Sequential swaps in an 81-residue minibinder against a GCN5-related N-acetyltransferase

The target is a GCN5-related N-acetyltransferase from *Aminomonas paucivorans*, possibly one domain of the full protein. The family transfers acetyl groups from acetyl-CoA. All structures and binding outcomes here are computed, and none has been measured.

Target sequence: MNIRPATPADALSIGTVRCTAWRHAYEGLVPREILGHLDPREDVPRFLPVLVDPDGIFLVAEEEGEVTGFLFGGANRDLEPSPYEGEIYALYVLPPRQRRGTGTALLDRFAQAWVSRGRWSALAWVLEKNPYEDFFPRSGARPLDRREILLEGTPLSVRGYGFQDLRGRGEGGR
Starting binder sequence: SRNDLYYVDRNGEIRPITEDVIFGRYPYFSKEWLESLDEEDKAIFYRILDTLKRGLGDEQIAEAIRLAEELQRRQEELRRR

Predicted starting complex, target first:
Amino acid sequence: MNIRPATPADALSIGTVRCTAWRHAYEGLVPREILGHLDPREDVPRFLPVLVDPDGIFLVAEEEGEVTGFLFGGANRDLEPSPYEGEIYALYVLPPRQRRGTGTALLDRFAQAWVSRGRWSALAWVLEKNPYEDFFPRSGARPLDRREILLEGTPLSVRGYGFQDLRGRGEGGR
Amino acid sequence: SRNDLYYVDRNGEIRPITEDVIFGRYPYFSKEWLESLDEEDKAIFYRILDTLKRGLGDEQIAEAIRLAEELQRRQEELRRR
Repeated sequence: MNIRPATPADALSIGTVRCTAWRHAYEGLVPREILGHLDPREDVPRFLPVLVDPDGIFLVAEEEGEVTGFLFGGANRDLEPSPYEGEIYALYVLPPRQRRGTGTALLDRFAQAWVSRGRWSALAWVLEKNPYEDFFPRSGARPLDRREILLEGTPLSVRGYGFQDLRGRGEGGR
Repeated sequence: SRNDLYYVDRNGEIRPITEDVIFGRYPYFSKEWLESLDEEDKAIFYRILDTLKRGLGDEQIAEAIRLAEELQRRQEELRRR
């Protein structure tokens, strides 16, 4: 498994991972109409601008030439002051056969990149009742408040998970 | 402090993010970065979007990727001062 910066050539593969992960993780949580219209090709115009923007941190996990996961993060989007300067905007991994290390590898590499920019706090907003929600507290994040958001007009409940200090992640392998 | 962010909507148009668009459907990119591009690089950026507005077939996607790679290479060269 190789974690590397995403490139423009990854755009369609990233869209495929996102669409696949959404359908598997969010069935019964996100309206069936939204899930039914997911199309990786429609993600390409949305991801290409992000992939050329150096201000974001966009990472892919690659296994045997296949993109199996991605993480996209950067500055906290919140309009109000927050102790969390960063945010993981998206973290999606294809369901691997018996493997659960890809998400941790992506998170550790994001942490290294974020810390190298002089920041070490970050949060993520996670759809409640998501079967993978427990990844964040198992990775050391603290549960934060809940928030209601709109997804194409549909109210959804998300929970915040905060990493107070990402420094030192990934060093256990040396 | 918070960075201003943009996204590309369903119609291929650049929009500022709002609280309504917080959950992960639209990836975001930096307003400051886009505004910092010189006119040639901005033109390449908008050509990516215009190409994809014409369609999402293999030809359009390949051309948009080529343009994005060109823009990325140009920006990386500027950083190597």

The target site combines a largely hydrophobic helical surface (P8, A9, V44, P45 and F47 to V52) with charged patches at R18, R41, R46, R77 and E152. In the starting model, the binder's first 30 residues mostly cover R77, R46 and nearby strands, while its helices lie along P8 and the R41 to V52 stretch. Each mutant below is compared with the running best, which at first is the starting design.

1. The mutant with Y to M at position 28 and L to Q at position 71 is predicted to bind less tightly than the running best, which stays unchanged. The binder's Y28 hydrogen-bonds to target R77 and lies against R77 and Y89; M28 keeps only the R77 packing. Q71 still touches V52. Methionine has neither a hydroxyl nor a ring, which may explain part of the loss, though the two swaps are not separated.

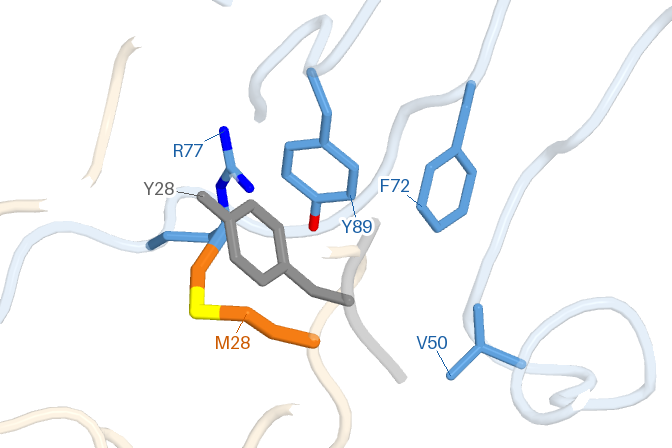
Close-up of Y28M, with the old side chain in gray, the new one in orange and target residues V50, F72, R77 and Y89 in blue. Here and below, any dashes link polar atoms that lie close in one sampled model; the text goes by what most predictions agree on, which may be fewer bonds.

2. When S to T at position 30 is modeled, the complex is predicted to be essentially unaffected, and the running best stays. Both side chains hydrogen-bond to target D55 and lie against it, and the backbone at position 30 keeps its hydrogen bond to D53. Threonine retains serine's hydroxyl, which probably accounts for the match.

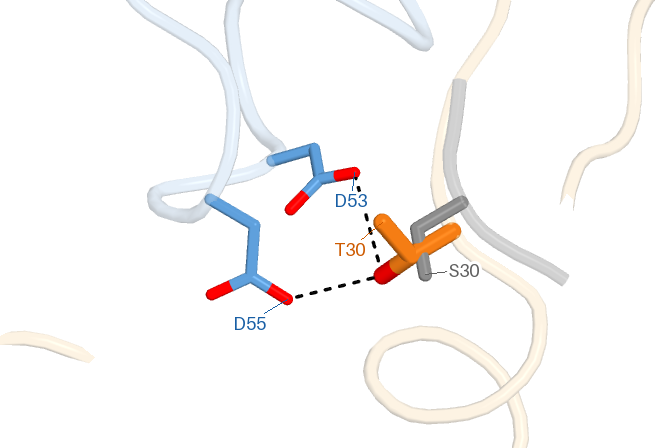
Close-up of S30T with target residues D53 and D55.

3. Relative to the running best, P to K at position 27 together with I to W at position 65 makes the predicted interaction weaker, so neither swap is kept. K27 gains a salt bridge with target D53 but gives up the contacts of P27 with R46, F47 and F72. W65 reaches well beyond the P8 and A9 contacts of I65, touching A6, T7, A11, F47, L51 and F58, and the whole pose shifts. Tryptophan's bulk may be hard to fit in the original arrangement, but the pair cannot be untangled.

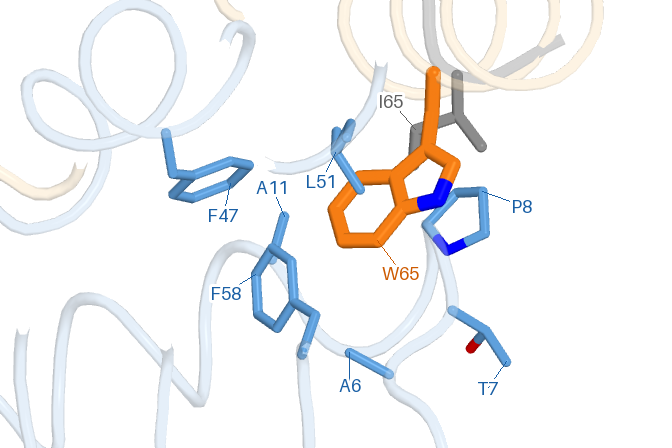
Close-up of I65W, the old binder laid onto the new pose, with target residues A6, T7, P8, A11, F47, L51 and F58.

4. The mutant with N to R at position 3 and R to P at position 25 is predicted to bind more tightly than the running best and replaces it. N3 has no steady contact, whereas the side chain of R3 hydrogen-bonds to the backbone of target N76 and lies against N76, R77 and L79. R25 forms a salt bridge with E152 but sits near the like charges of R18 and R46; P25 makes only slight contacts. Relief of that repulsion may contribute, but the swaps are not tested apart.

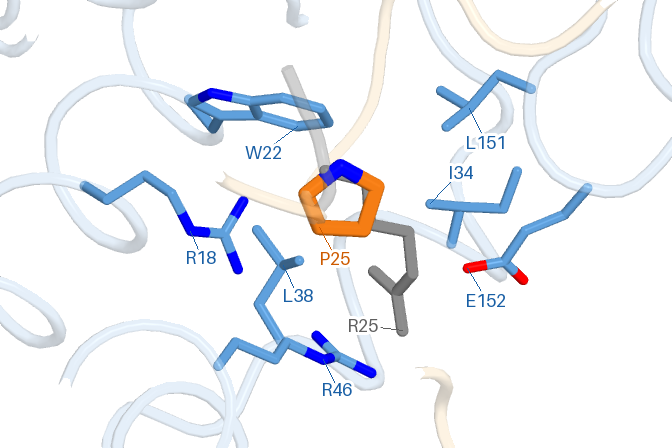
Close-up of R25P with target residues R18, W22, I34, L38, R46, L151 and E152.

5. When L to Q at position 56, A to G at position 68 and E to Q at position 69 are modeled together, the complex is predicted to be destabilized, and the running best stays. Q56 still touches target R41, E42 and P45 and adds a backbone hydrogen bond to R41. G68 loses most of A68's contact with P8, while Q69 keeps that of E69. The smaller nonpolar surface at positions 56 and 68 may matter, though no single swap can be blamed.

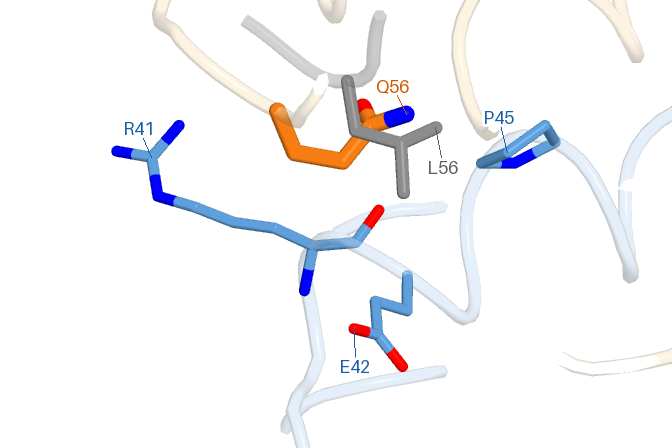
Close-up of L56Q with target residues R41, E42 and P45.

6. Relative to the running best, L to F at position 52 makes the predicted interaction weaker, and L52 is retained. F52 keeps the contacts with target V44 and P45 and adds L48, so the local contacts do not explain the result. Phenylalanine's larger ring may fit less comfortably here. Away from the swap, R3 loses its contacts with N76, R77 and L79.

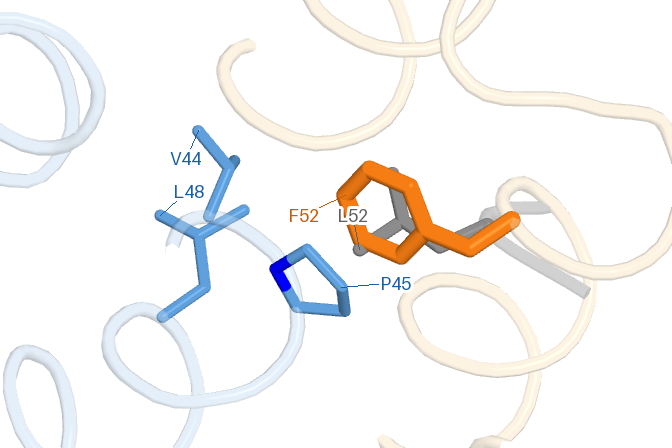
Close-up of L52F with target residues V44, P45 and L48.

7. The mutant with L to S at position 56 is predicted to bind less tightly than the running best, which keeps L56. Leucine lies against target R41, E42 and P45; the short, polar serine reaches only R41. The lost nonpolar contact is a likely cause, although R3 also loses its contacts with N76, R77 and L79 in this model.

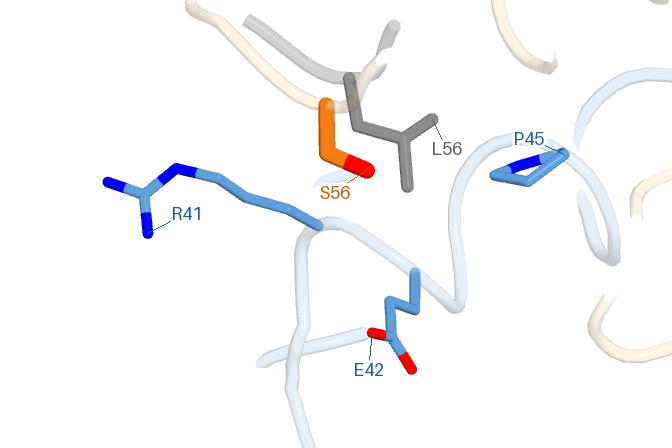
Close-up of L56S with target residues R41, E42 and P45.

8. When L to I at position 52, I to A at position 65 and Q to N at position 72 are modeled together, the complex is predicted to be strongly destabilized, and all three are discarded. I52 drops the contact with target V44, A65 drops A9, and N72 drops both P8 and the side-chain hydrogen bond to the backbone of L51. The shorter side chains at 65 and 72 plausibly leave the helix less well anchored, but the shares of the three swaps are unknown.

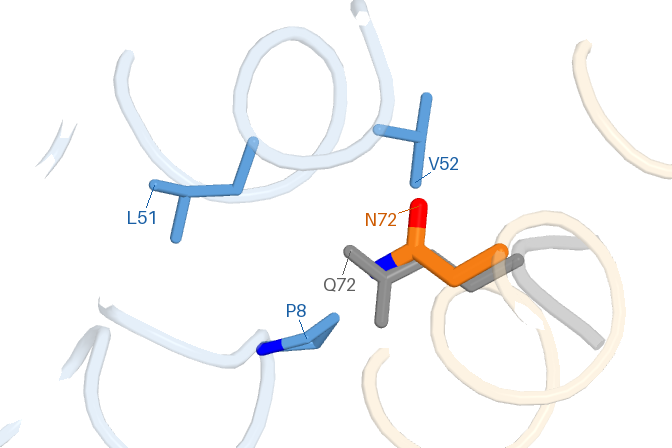
Close-up of Q72N with target residues P8, L51 and V52.

9. Relative to the running best, E to L at position 19 with A to M at position 64 makes the predicted interaction weaker, and the running best stays. E19 has no steady contact and L19 gains only slight ones, while M64 newly lies against target P45. Elsewhere, Y28 exchanges its hydrogen bond to R77 for others to Y89 and the backbone of A75, and R3 loses its packing against R77 and L79. These mixed changes give no clear reason for the result.

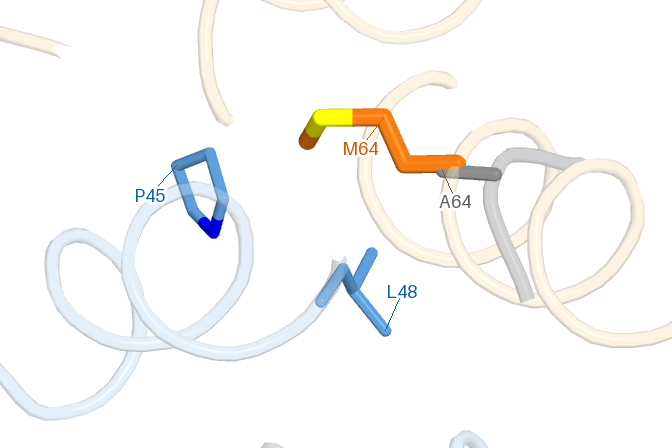
Close-up of A64M with target residues P45 and L48.

10. The mutant with G to M at position 24 is predicted to bind about as tightly as the running best, which is left as it was. G24 only grazes target W22, whereas M24 lies firmly against it. The extra contact brings no predicted gain, and the contacts do not say why.

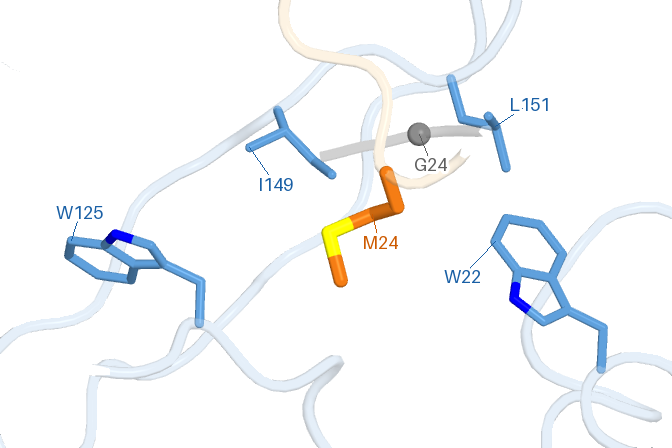
Close-up of G24M with target residues W22, W125, I149 and L151.

11. When I to V at position 22 and I to N at position 48 are modeled together, the complex is predicted to be destabilized, and the running best stays. V22 gains a backbone hydrogen bond to target R77, but N48 loses most of I48's packing against L48. A polar side chain facing a leucine is a plausible cause, although the swaps are not isolated and R3 also loses contacts with N76 and R77.

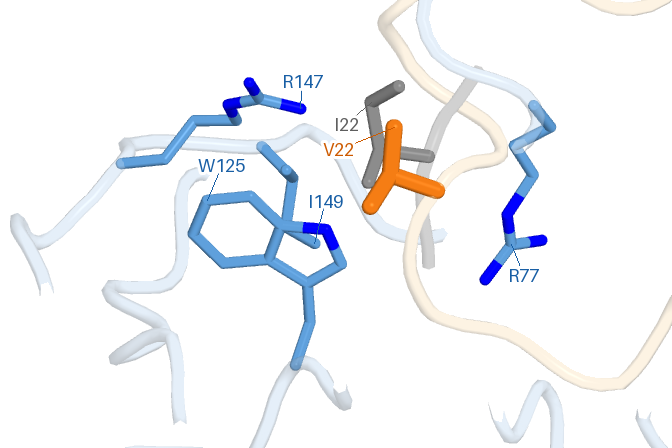
Close-up of I22V with target residues R77, W125, R147 and I149.

12. Relative to the running best, F to V at position 23 makes the predicted interaction neither stronger nor weaker, and F23 is retained. Phenylalanine lies against target I149 and V158, while valine makes no steady contact. The contacts alone would suggest a loss, so they do not explain this result.

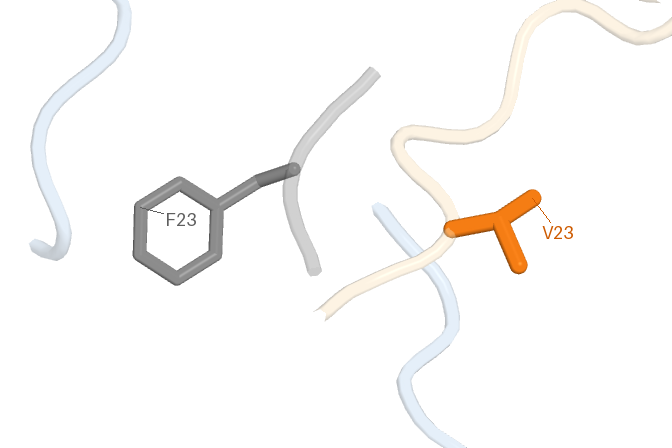
Close-up of F23V, the old binder laid onto the new pose, with no target residue close enough to be drawn.

13. The mutant with R to F at position 2, I to L at position 22 and Q to E at position 60 is predicted to bind more tightly than the running best and takes its place. F2 lies against target R77 and D78, where R2 only grazed L79. L22 gains packing against R77 and a backbone hydrogen bond to it. Position 60 has no steady contact before or after. Removing a positive charge near R77 may help, but credit cannot be divided among the three.

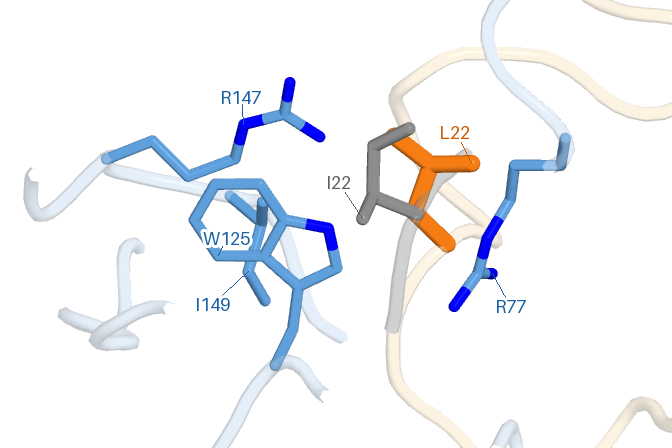
Close-up of I22L with target residues R77, W125, R147 and I149.

14. When F to W at position 2, L to V at position 5 and L to F at position 52 are modeled together, the complex is predicted to be destabilized, and the running best stays. W2 keeps the contacts of F2 with target R77 and D78, but the shorter V5 loses L5's packing against R77. F52 again adds L48 to V44 and P45. Because L52F alone was also predicted to weaken binding, it may account for some of the loss here.

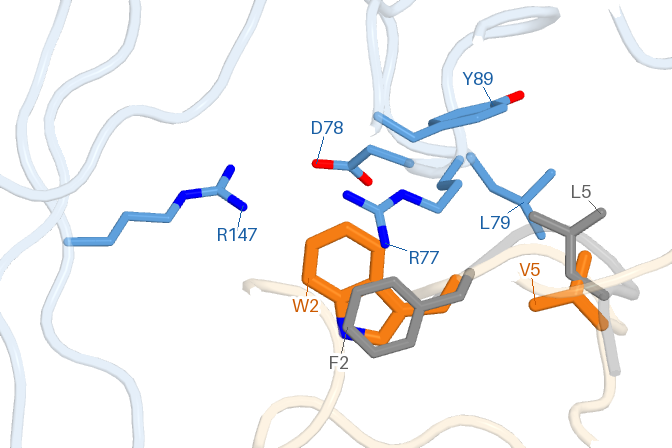
Close-up of F2W and L5V with target residues R77, D78, L79, Y89 and R147.

15. Relative to the running best, L to I at position 5, P to I at position 25 and F to Y at position 29 together make the predicted interaction weaker, and none is kept. I5 still lies against target R77. I25 exchanges packing on R46 for W22 and a backbone hydrogen bond to R46. Y29 keeps D53 but loses P49 and V50, perhaps because its added hydroxyl suits that nonpolar surface poorly. The separate effects remain unknown.

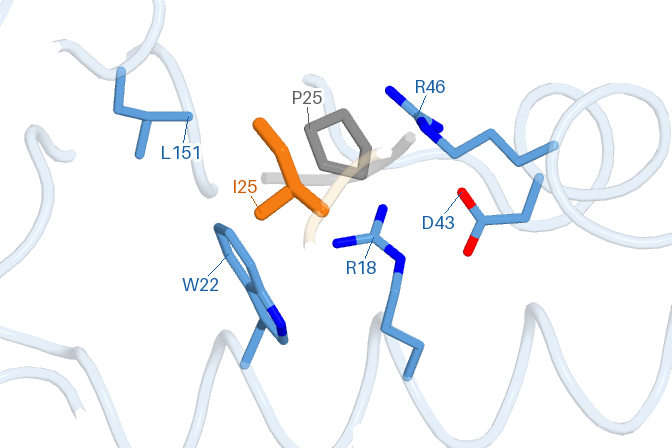
Close-up of P25I with target residues R18, W22, D43, R46 and L151.

16. The mutant with P to A at position 27 is predicted to bind more tightly than the running best and becomes the new one. A27 keeps the contacts of P27 with target F47, V50 and F72 and gives up only R46. Elsewhere, I65 gains L48 while F2 loses R77 and D78. The small alanine may let this loop settle more easily, but the contact changes do not settle the question.

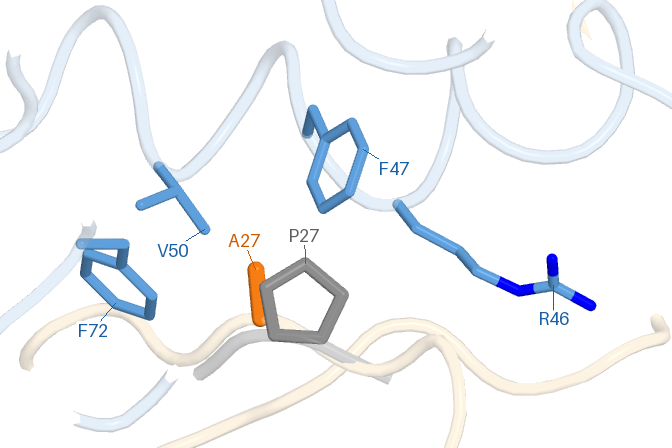
Close-up of P27A with target residues R46, F47, V50 and F72.

The last mutant is the overall best. It carries R2F, N3R, I22L, R25P, P27A and Q60E, and is predicted to bind far more tightly than the starting design, with a confidently modeled interface.

Final binder sequence: SFRDLYYVDRNGEIRPITEDVLFGPYAYFSKEWLESLDEEDKAIFYRILDTLKRGLGDEEIAEAIRLAEELQRRQEELRRR

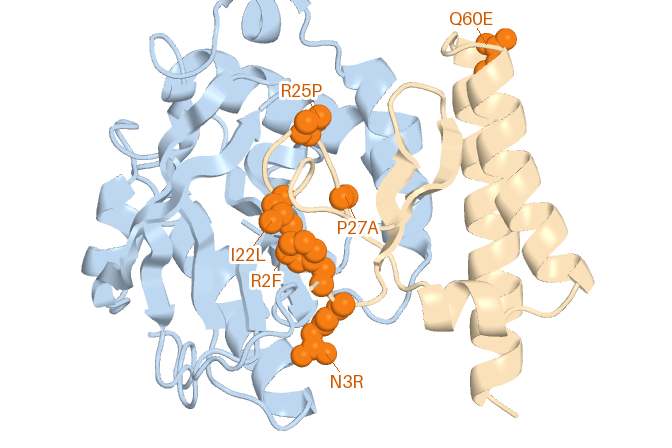
The whole final complex, with the target in pale blue, the binder in pale orange and the side chains that differ from the start as orange spheres.

For this target, the predictions favor nonpolar side chains along the helical surface. Leucine at position 52 serves V44 and P45 better than phenylalanine, and leucine at position 56 serves R41, E42 and P45 better than serine. Isoleucine at 65 and glutamine at 72 look worth keeping, though their replacements were tried only in groups.

Around R77, the predictions favor tyrosine at position 28, arginine at 3 and leucine at 22, again with shared credit. Near R18 and R46, proline at 25 came out ahead of arginine, but alongside N3R. Alanine at 27, facing F47, V50 and F72, is the clearest gain, since it was tested alone. Position 30 needs a hydroxyl near D55 in every model, and serine and threonine do equally well. Positions 23 and 24 appear tolerant of the single swaps tried.

The predictions advise against polar replacements at position 56, extra ring bulk at 52, and judging a swap by contact count alone: several mutants gain contacts without any predicted gain in binding.